A binder for this site on the transcription regulator PadR N-terminal domain-containing protein had a mixed surface to match. Tyrosine, histidine and tryptophan rings lay among small nonpolar side chains, several basic residues and a glutamate, so covering the nonpolar patches also meant accommodating the charges and hydrogen-bonding groups beside them.

The target sequence was: MPSLPTLLVLRALESGPMHGYKIARWIEQKSTDTLIMKEGTLYPLLHQLERKGYLKSDWQAVESERKVKVYTLTEKGSGHLENERQEWSLRTEVVQRVLFGKEATSYGVV

The starting design, a helical minibinder of 79 residues, was: MSKEEQLEDIEIFVEQAWEYIIAFEETGNKKPLYKYLRKQIKRFGLDVSEYEYLFKTEDPDEIFEYVLEMAEELRERIQ

Predicted complex (target, then binder):
Amino acid sequence: MPSLPTLLVLRALESGPMHGYKIARWIEQKSTDTLIMKEGTLYPLLHQLERKGYLKSDWQAVESERKVKVYTLTEKGSGHLENERQEWSLRTEVVQRVLFGKEATSYGVV
Amino acid sequence: MSKEEQLEDIEIFVEQAWEYIIAFEETGNKKPLYKYLRKQIKRFGLDVSEYEYLFKTEDPDEIFEYVLEMAEELRERIQ
């Protein structure tokens, strides 16, 4: 079952290749600091997603002898993201209905 | 070095340390991981005595937790 952290990581990389800490910052920025992706969760998840073929990575030189790992969404990962996004959209609608009742259309009430 | 560059340096450290931990898990060989961590402790001016258990444990999860603690201390120094 896909998880929210997985959805968020794949969505960040849909925007373009990123190294790990930038993925976390992208998620924080887009959620206005509501969702925090801790490094202790992030790096094991990136490893897992790469093993599943949803991501690939390449080393990029940053300074003299230093390197960072840049992650890129694969076509398999992109397809998985699309399926997960649609599933989350349906779940969110159902959960909203359960938690707050059926949202009647509030036409003309602005 | 700007605060942003210092924070990036710390984040690169965490990322690299994670890769050494993965290599240790795959090979069973802690020497490259220990060498890297000792070098980084020295480079950042951290107190190695605060991380003594790091070099005694064989649990990769515990090792990564120490890496995260080092990163947190380094971030506090920047403030």

All structures were computed, and each change in binding reflects a prediction of the variant's interface rather than a measurement. Every step introduced mutations into the best design up to that point, called the parent sequence. At the start, the binder's first helix supplied most of the contacts, with further ones from the fourth.

In step 1, predicted affinity for the target was reduced after W18H. Trp18, on the binder's first helix, had rested against Tyr43, Pro44 and His47 of a target helix. With histidine in its place, the binder could not be positioned reliably. The smaller, more polar ring may have given up packing that the starting interface could not spare.

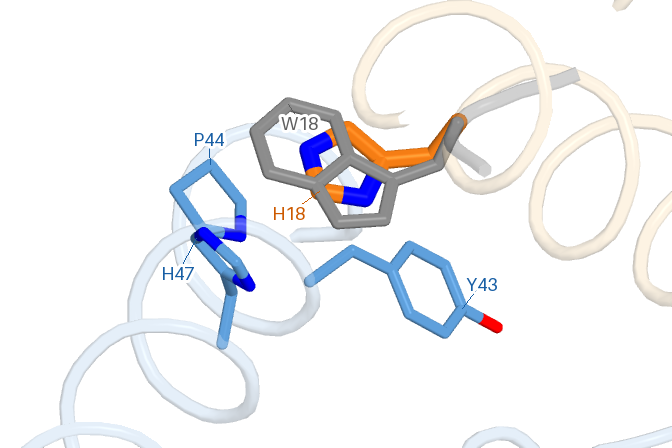
The W18H site beside target Tyr43, Pro44 and His47, with the old side chain in gray, the new one in orange and target residues in blue. These views use one predicted model apiece and draw its polar contacts as dashes; some don't hold up in repeat predictions, and the text doesn't count them.

In step 2, modelled binding strength for the E8F/W18L variant seemed lower than for the parent sequence. Binder Glu8, also on the first helix, had only grazed target His19 and Val62, whereas Trp18 had been well engaged. No dependable binding arrangement emerged. Leucine preserved hydrophobicity at position 18 but lacked a flat ring, a possible cost that could not be separated from the effect of Phe8.

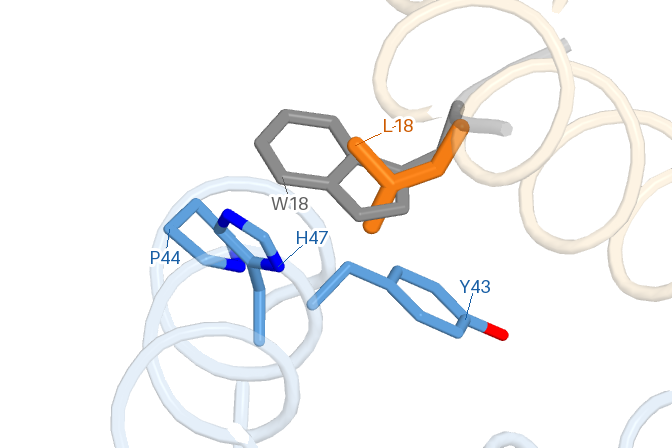
The W18L mutation with target Tyr43, Pro44 and His47.

Computationally, the binder carrying E8R/R75Q in step 3 bound unfavorably compared with the parent sequence. Arg75, on the binder's fourth helix, had formed a salt bridge with target Glu39, which neutral glutamine could not reproduce. Arg8 meanwhile reversed a charge near target His19 and Val62. The variant's placement was uncertain, and either mutation could have been responsible.

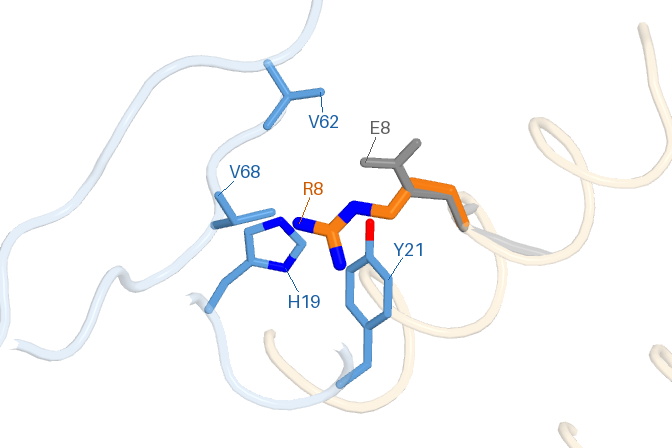
The E8R mutation, laid onto the earlier design's pose, with target His19, Tyr21, Val62 and Val68.

Benchmarked against the parent sequence, the R75K variant of step 4 ranked about equally for predicted binding. Lysine retained the salt bridge to target Glu39, suggesting that either positive side chain could serve here. Elsewhere, binder Glu15 lost its packing against target Val68, and binder Arg43 no longer lay close to the like charge of target Arg66. The mutation was not kept.

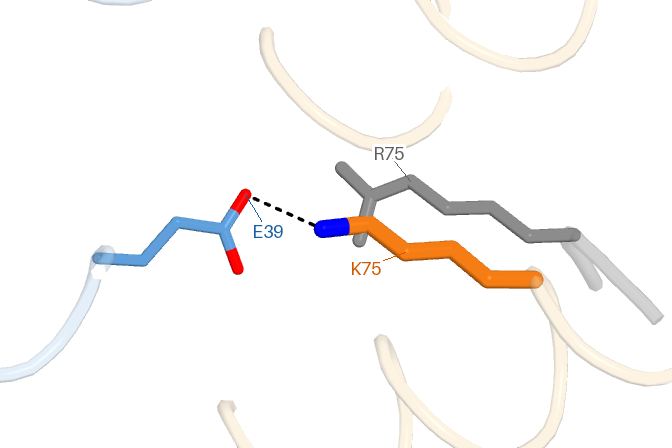
The R75K mutation with target Glu39.

In step 5, the Q40N variant was predicted to perform on par with the parent sequence against the target. Position 40 lay on the binder's second helix, and neither glutamine nor the shorter asparagine made a persistent contact with the target. Shortening this amide apparently mattered little, and Gln40 stayed.

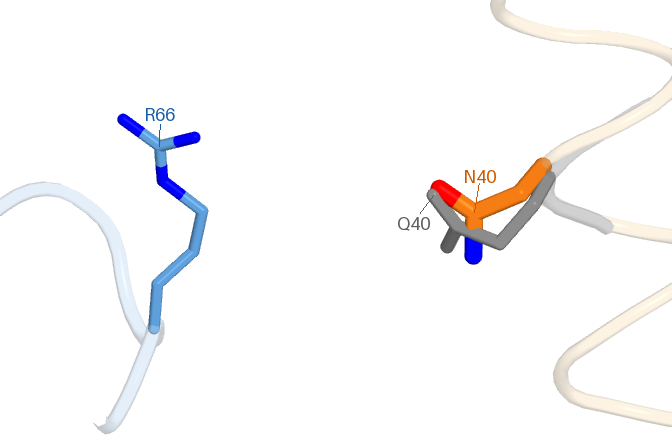
The Q40N mutation with target Arg66.

In step 6, the computed interface for I12Q was likely worse than that of the parent sequence. Ile12, on the binder's first helix, had packed against Val68 on a target strand. The glutamine variant had no well-defined position on the target, plausibly because a polar amide was a poor partner for the valine. The starting design remained the parent sequence.

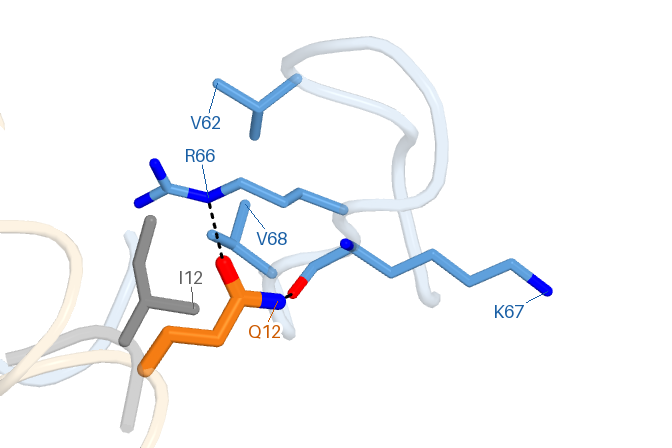
The I12Q mutation with target Val62, Arg66, Lys67 and Val68.

In step 7, predicted affinity after E11H was greatly improved. Glu11, on the binder's first helix, had lain against target Tyr21 with its negative charge close to that of target Glu39. His11 kept the Tyr21 contact, packed against target Glu39 and Tyr43, and hydrogen-bonded to Tyr43. The gain probably came from replacing a repelled carboxylate with a ring able both to pack and to form hydrogen bonds. Binder Glu4 also gained packing and a hydrogen bond with target Tyr21 and a salt bridge with target Arg25, although binder Glu15 lost contacts with target Val68 and Lys69. E11H was carried forward.

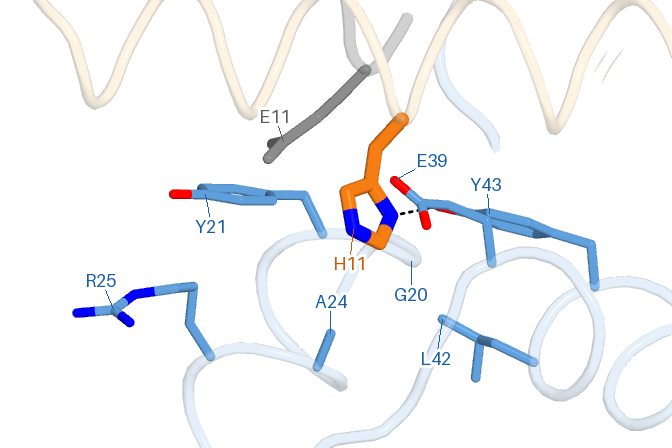
The E11H mutation with nearby target residues, including Tyr21, Arg25, Glu39 and Tyr43.

In step 8, computed binding strength for the I12V variant seemed lower than for the new parent sequence. Binder Ile12 now only brushed target Arg66 and Lys67, and valine made similarly faint contact with target Lys67 and Val68. The clearer losses lay elsewhere: binder Glu4 lost its salt bridge to target Arg25, and binder Glu15 and Trp18 no longer packed against target Tyr71 and His47, respectively. The shorter side chain may have altered how the whole helix sat. Ile12 was retained.

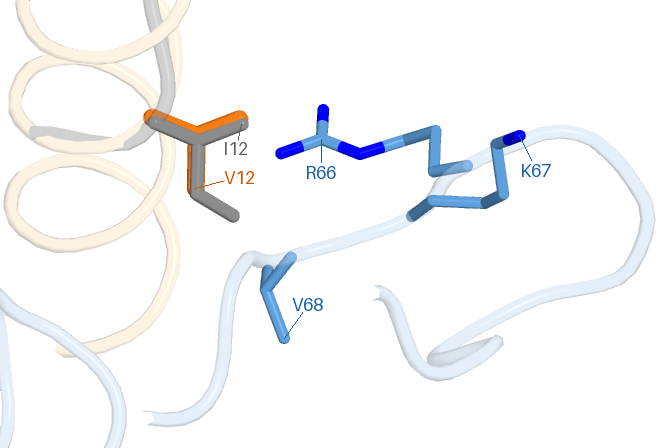
The I12V mutation with target Arg66, Lys67 and Val68.

In step 9, the binder carrying E8F/W18H was computed to bind favorably compared with the parent sequence. Binder Glu8 had by then been touching target His19 and Tyr21, with a hydrogen bond to His19. Phe8 gave up that bond but contacted both rings and reached target Val62 and Val68, an aromatic and aliphatic setting suited to a phenyl group. Binder His18 kept the tryptophan's contacts with target Pro44 and His47 but not Tyr43, and binder Glu15 regained packing against target Lys69.

Both mutations were carried forward. Each had appeared earlier in a variant that ranked lower, so their effects seemed to depend on context. The added contacts of His11 and Phe8 may have made the large ring at position 18 dispensable, but neither mutation was tested alone in this background.

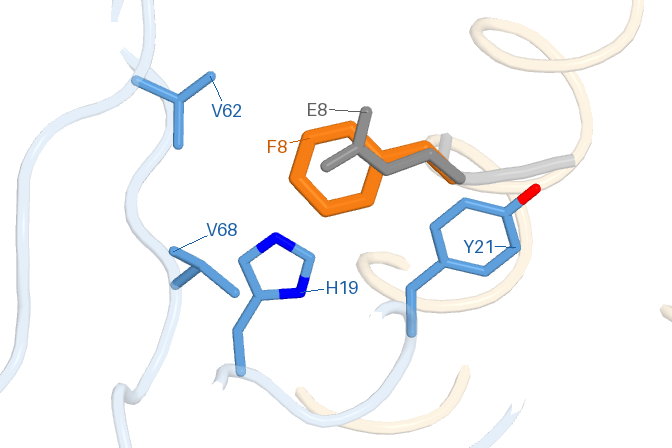
The E8F mutation with target His19, Tyr21, Val62 and Val68.

Set against the parent sequence, the E4D/H18Y variant of step 10 ranked far lower for predicted binding. Near the start of the binder's first helix, the shorter Asp4 lost the hydrogen bond to target Tyr21 and the salt bridge to target Arg25. Binder Tyr18 touched target Tyr43 as well as Pro44 and His47, while binder Glu15 exchanged its hydrogen bond to target Tyr71 for one to the backbone of target Lys69. The tyrosine may have shifted the helix, although this step alone could not apportion the loss. Neither mutation was kept.

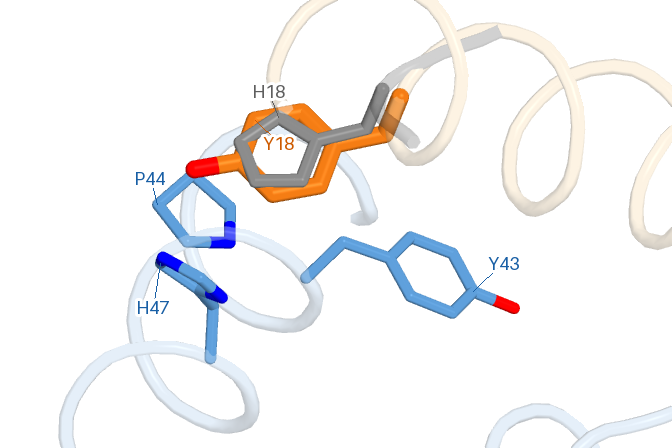
The H18Y mutation with target Tyr43, Pro44 and His47.

In step 11, the E4D/L7Y variant performed on par with the parent sequence in the predictions. This time binder Asp4 maintained both polar links to target Tyr21 and Arg25 and also packed against Tyr21. On the same helix, Tyr7 lay against target Tyr21 as Leu7 had, and binder Ile12 gained contact with target Arg66. Aspartate could therefore reach its partners, pointing to Tyr18 or its combination with Asp4 as the likely difficulty in step 10. The parent sequence was unchanged.

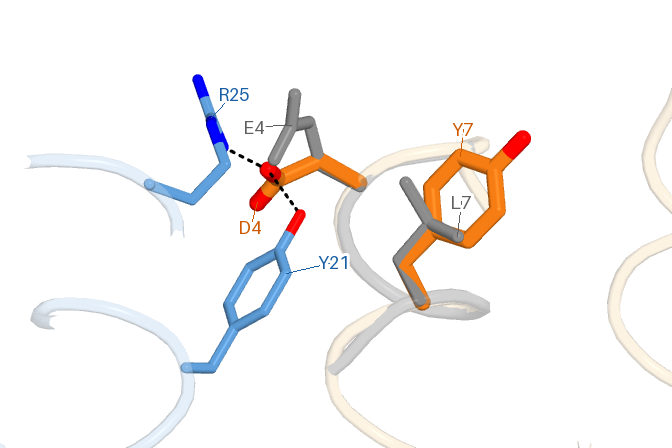
The E4D/L7Y mutations with target Tyr21 and Arg25.

In step 12, the modelled interface for F8H was likely much worse than that of the parent sequence. Binder Phe8 had spanned target His19, Tyr21, Val62 and Val68, and with histidine the complex could no longer be modelled with confidence. Aromaticity alone seemed insufficient, perhaps because the smaller, polar imidazole covered the valines poorly.

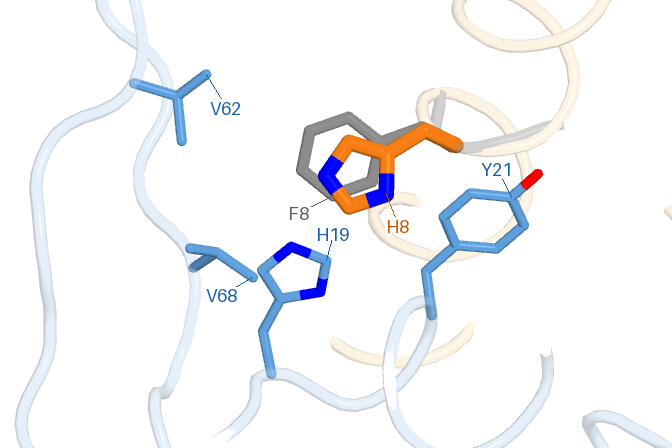
The F8H mutation, laid onto the earlier design's pose, with target His19, Tyr21, Val62 and Val68.

Computationally, the binder carrying E15I/H18Q in step 13 bound very unfavorably compared with the parent sequence. Glu15, midway along the binder's first helix, had packed against target Tyr43, Lys69 and Tyr71 and hydrogen-bonded to Tyr71. An isoleucine side chain could not form that bond, and glutamine removed the ring facing target Pro44 and His47. No reliable arrangement was obtained, and the two effects could not be separated.

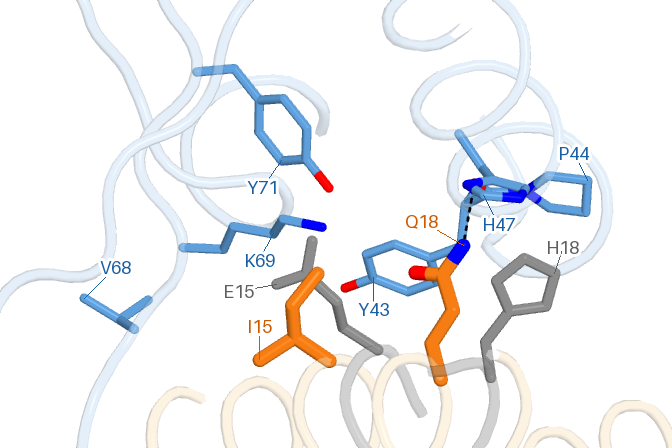
The E15I/H18Q mutations with target Tyr43, Pro44, His47, Val68, Lys69 and Tyr71.

In step 14, the L7Y variant ranked about level with the parent sequence for predicted binding. Both leucine and tyrosine leaned on target Tyr21, and binder Ile12 again picked up contact with target Arg66. The ring brought no evident benefit and was not adopted. The resemblance to step 11 suggested that E4D had been roughly neutral there.

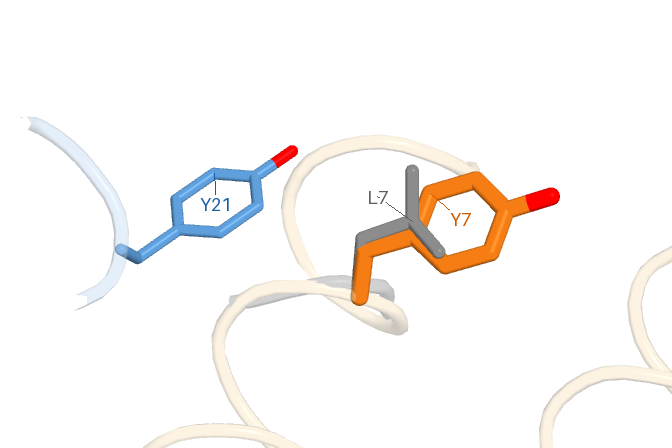
The L7Y mutation with target Tyr21.

Against the target, the E15Q variant of step 15 was predicted to perform about as well as the parent sequence. Binder Gln15 preserved the packing against target Tyr43 and the hydrogen bond to target Tyr71. It no longer packed against target Lys69 or Tyr71 but hydrogen-bonded to the Lys69 backbone, and binder Ile12 gained contact with target Arg66. Hydrogen bonding thus appeared more relevant than negative charge at this position. Glu15 was retained.

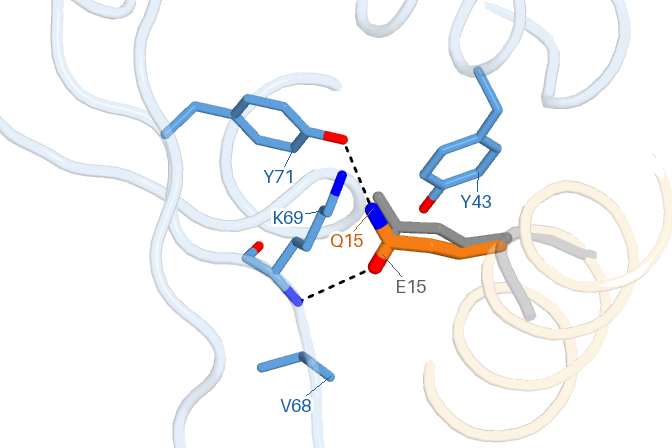
The E15Q mutation with target Tyr43, Val68, Lys69 and Tyr71.

In step 16, the computed interface for F8Y/I22D was likely far worse than that of the parent sequence. Binder Tyr8 added a hydroxyl to the ring that had contacted target His19, Tyr21, Val62 and Val68. Farther along the first helix, Asp22 put a short, charged side chain where isoleucine had rested against target His47. Either polar group could have been costly to bury, but the variant's position was too uncertain to show which mattered.

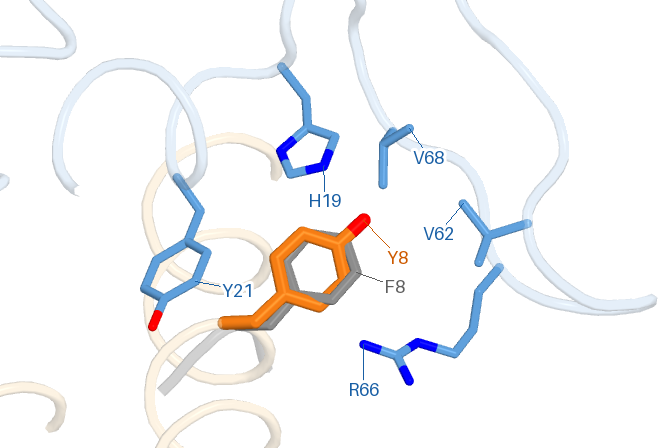
The F8Y mutation with target His19, Tyr21, Val62, Arg66 and Val68.

The best design overall came from step 9 and carried E8F/E11H/W18H. It ranked far above the starting design for predicted binding, and its interface was modelled with confidence.

Its sequence was: MSKEEQLFDIHIFVEQAHEYIIAFEETGNKKPLYKYLRKQIKRFGLDVSEYEYLFKTEDPDEIFEYVLEMAEELRERIQ

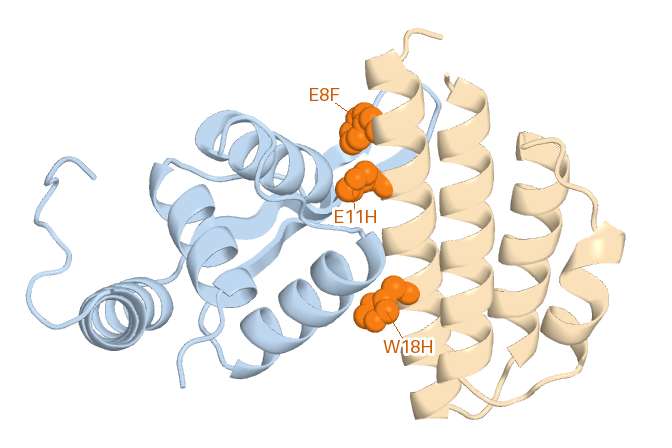
The whole final complex, with the target in pale blue, the binder in pale orange and the E8F/E11H/W18H side chains as orange spheres.

Taken together, the predictions favored a binder whose first helix carried most of the interface. The clearest preferences were histidine at position 11, packing and hydrogen-bonding with target Glu39 and Tyr43, and phenylalanine at position 8, against target His19, Tyr21, Val62 and Val68. Isoleucine was preferred to valine or glutamine at position 12. Position 15 accepted glutamate or glutamine as a hydrogen-bond partner for target Tyr71, and position 7 accepted leucine or tyrosine against target Tyr21. Histidine served at position 18 when accompanied by Phe8 and His11, and it shared target His47 with binder Ile22.

Around this core, the favored designs paired an acid at binder position 4 with target Arg25 and a base at position 75 with target Glu39. Binder Asp9 and Glu19 formed salt bridges with target Arg66 and Lys69, and binder Val14, Phe64 and Leu68 added packing, although these positions were never varied. The predictions disfavored an acid at position 11, histidine at position 8, and shrinking Trp18 in the otherwise unchanged starting interface. Less certainly, because they arose only in paired mutations, they also argued against arginine or tyrosine at 8, isoleucine at 15, leucine, glutamine or tyrosine at 18, aspartate at 22, and loss of the positive charge at 75.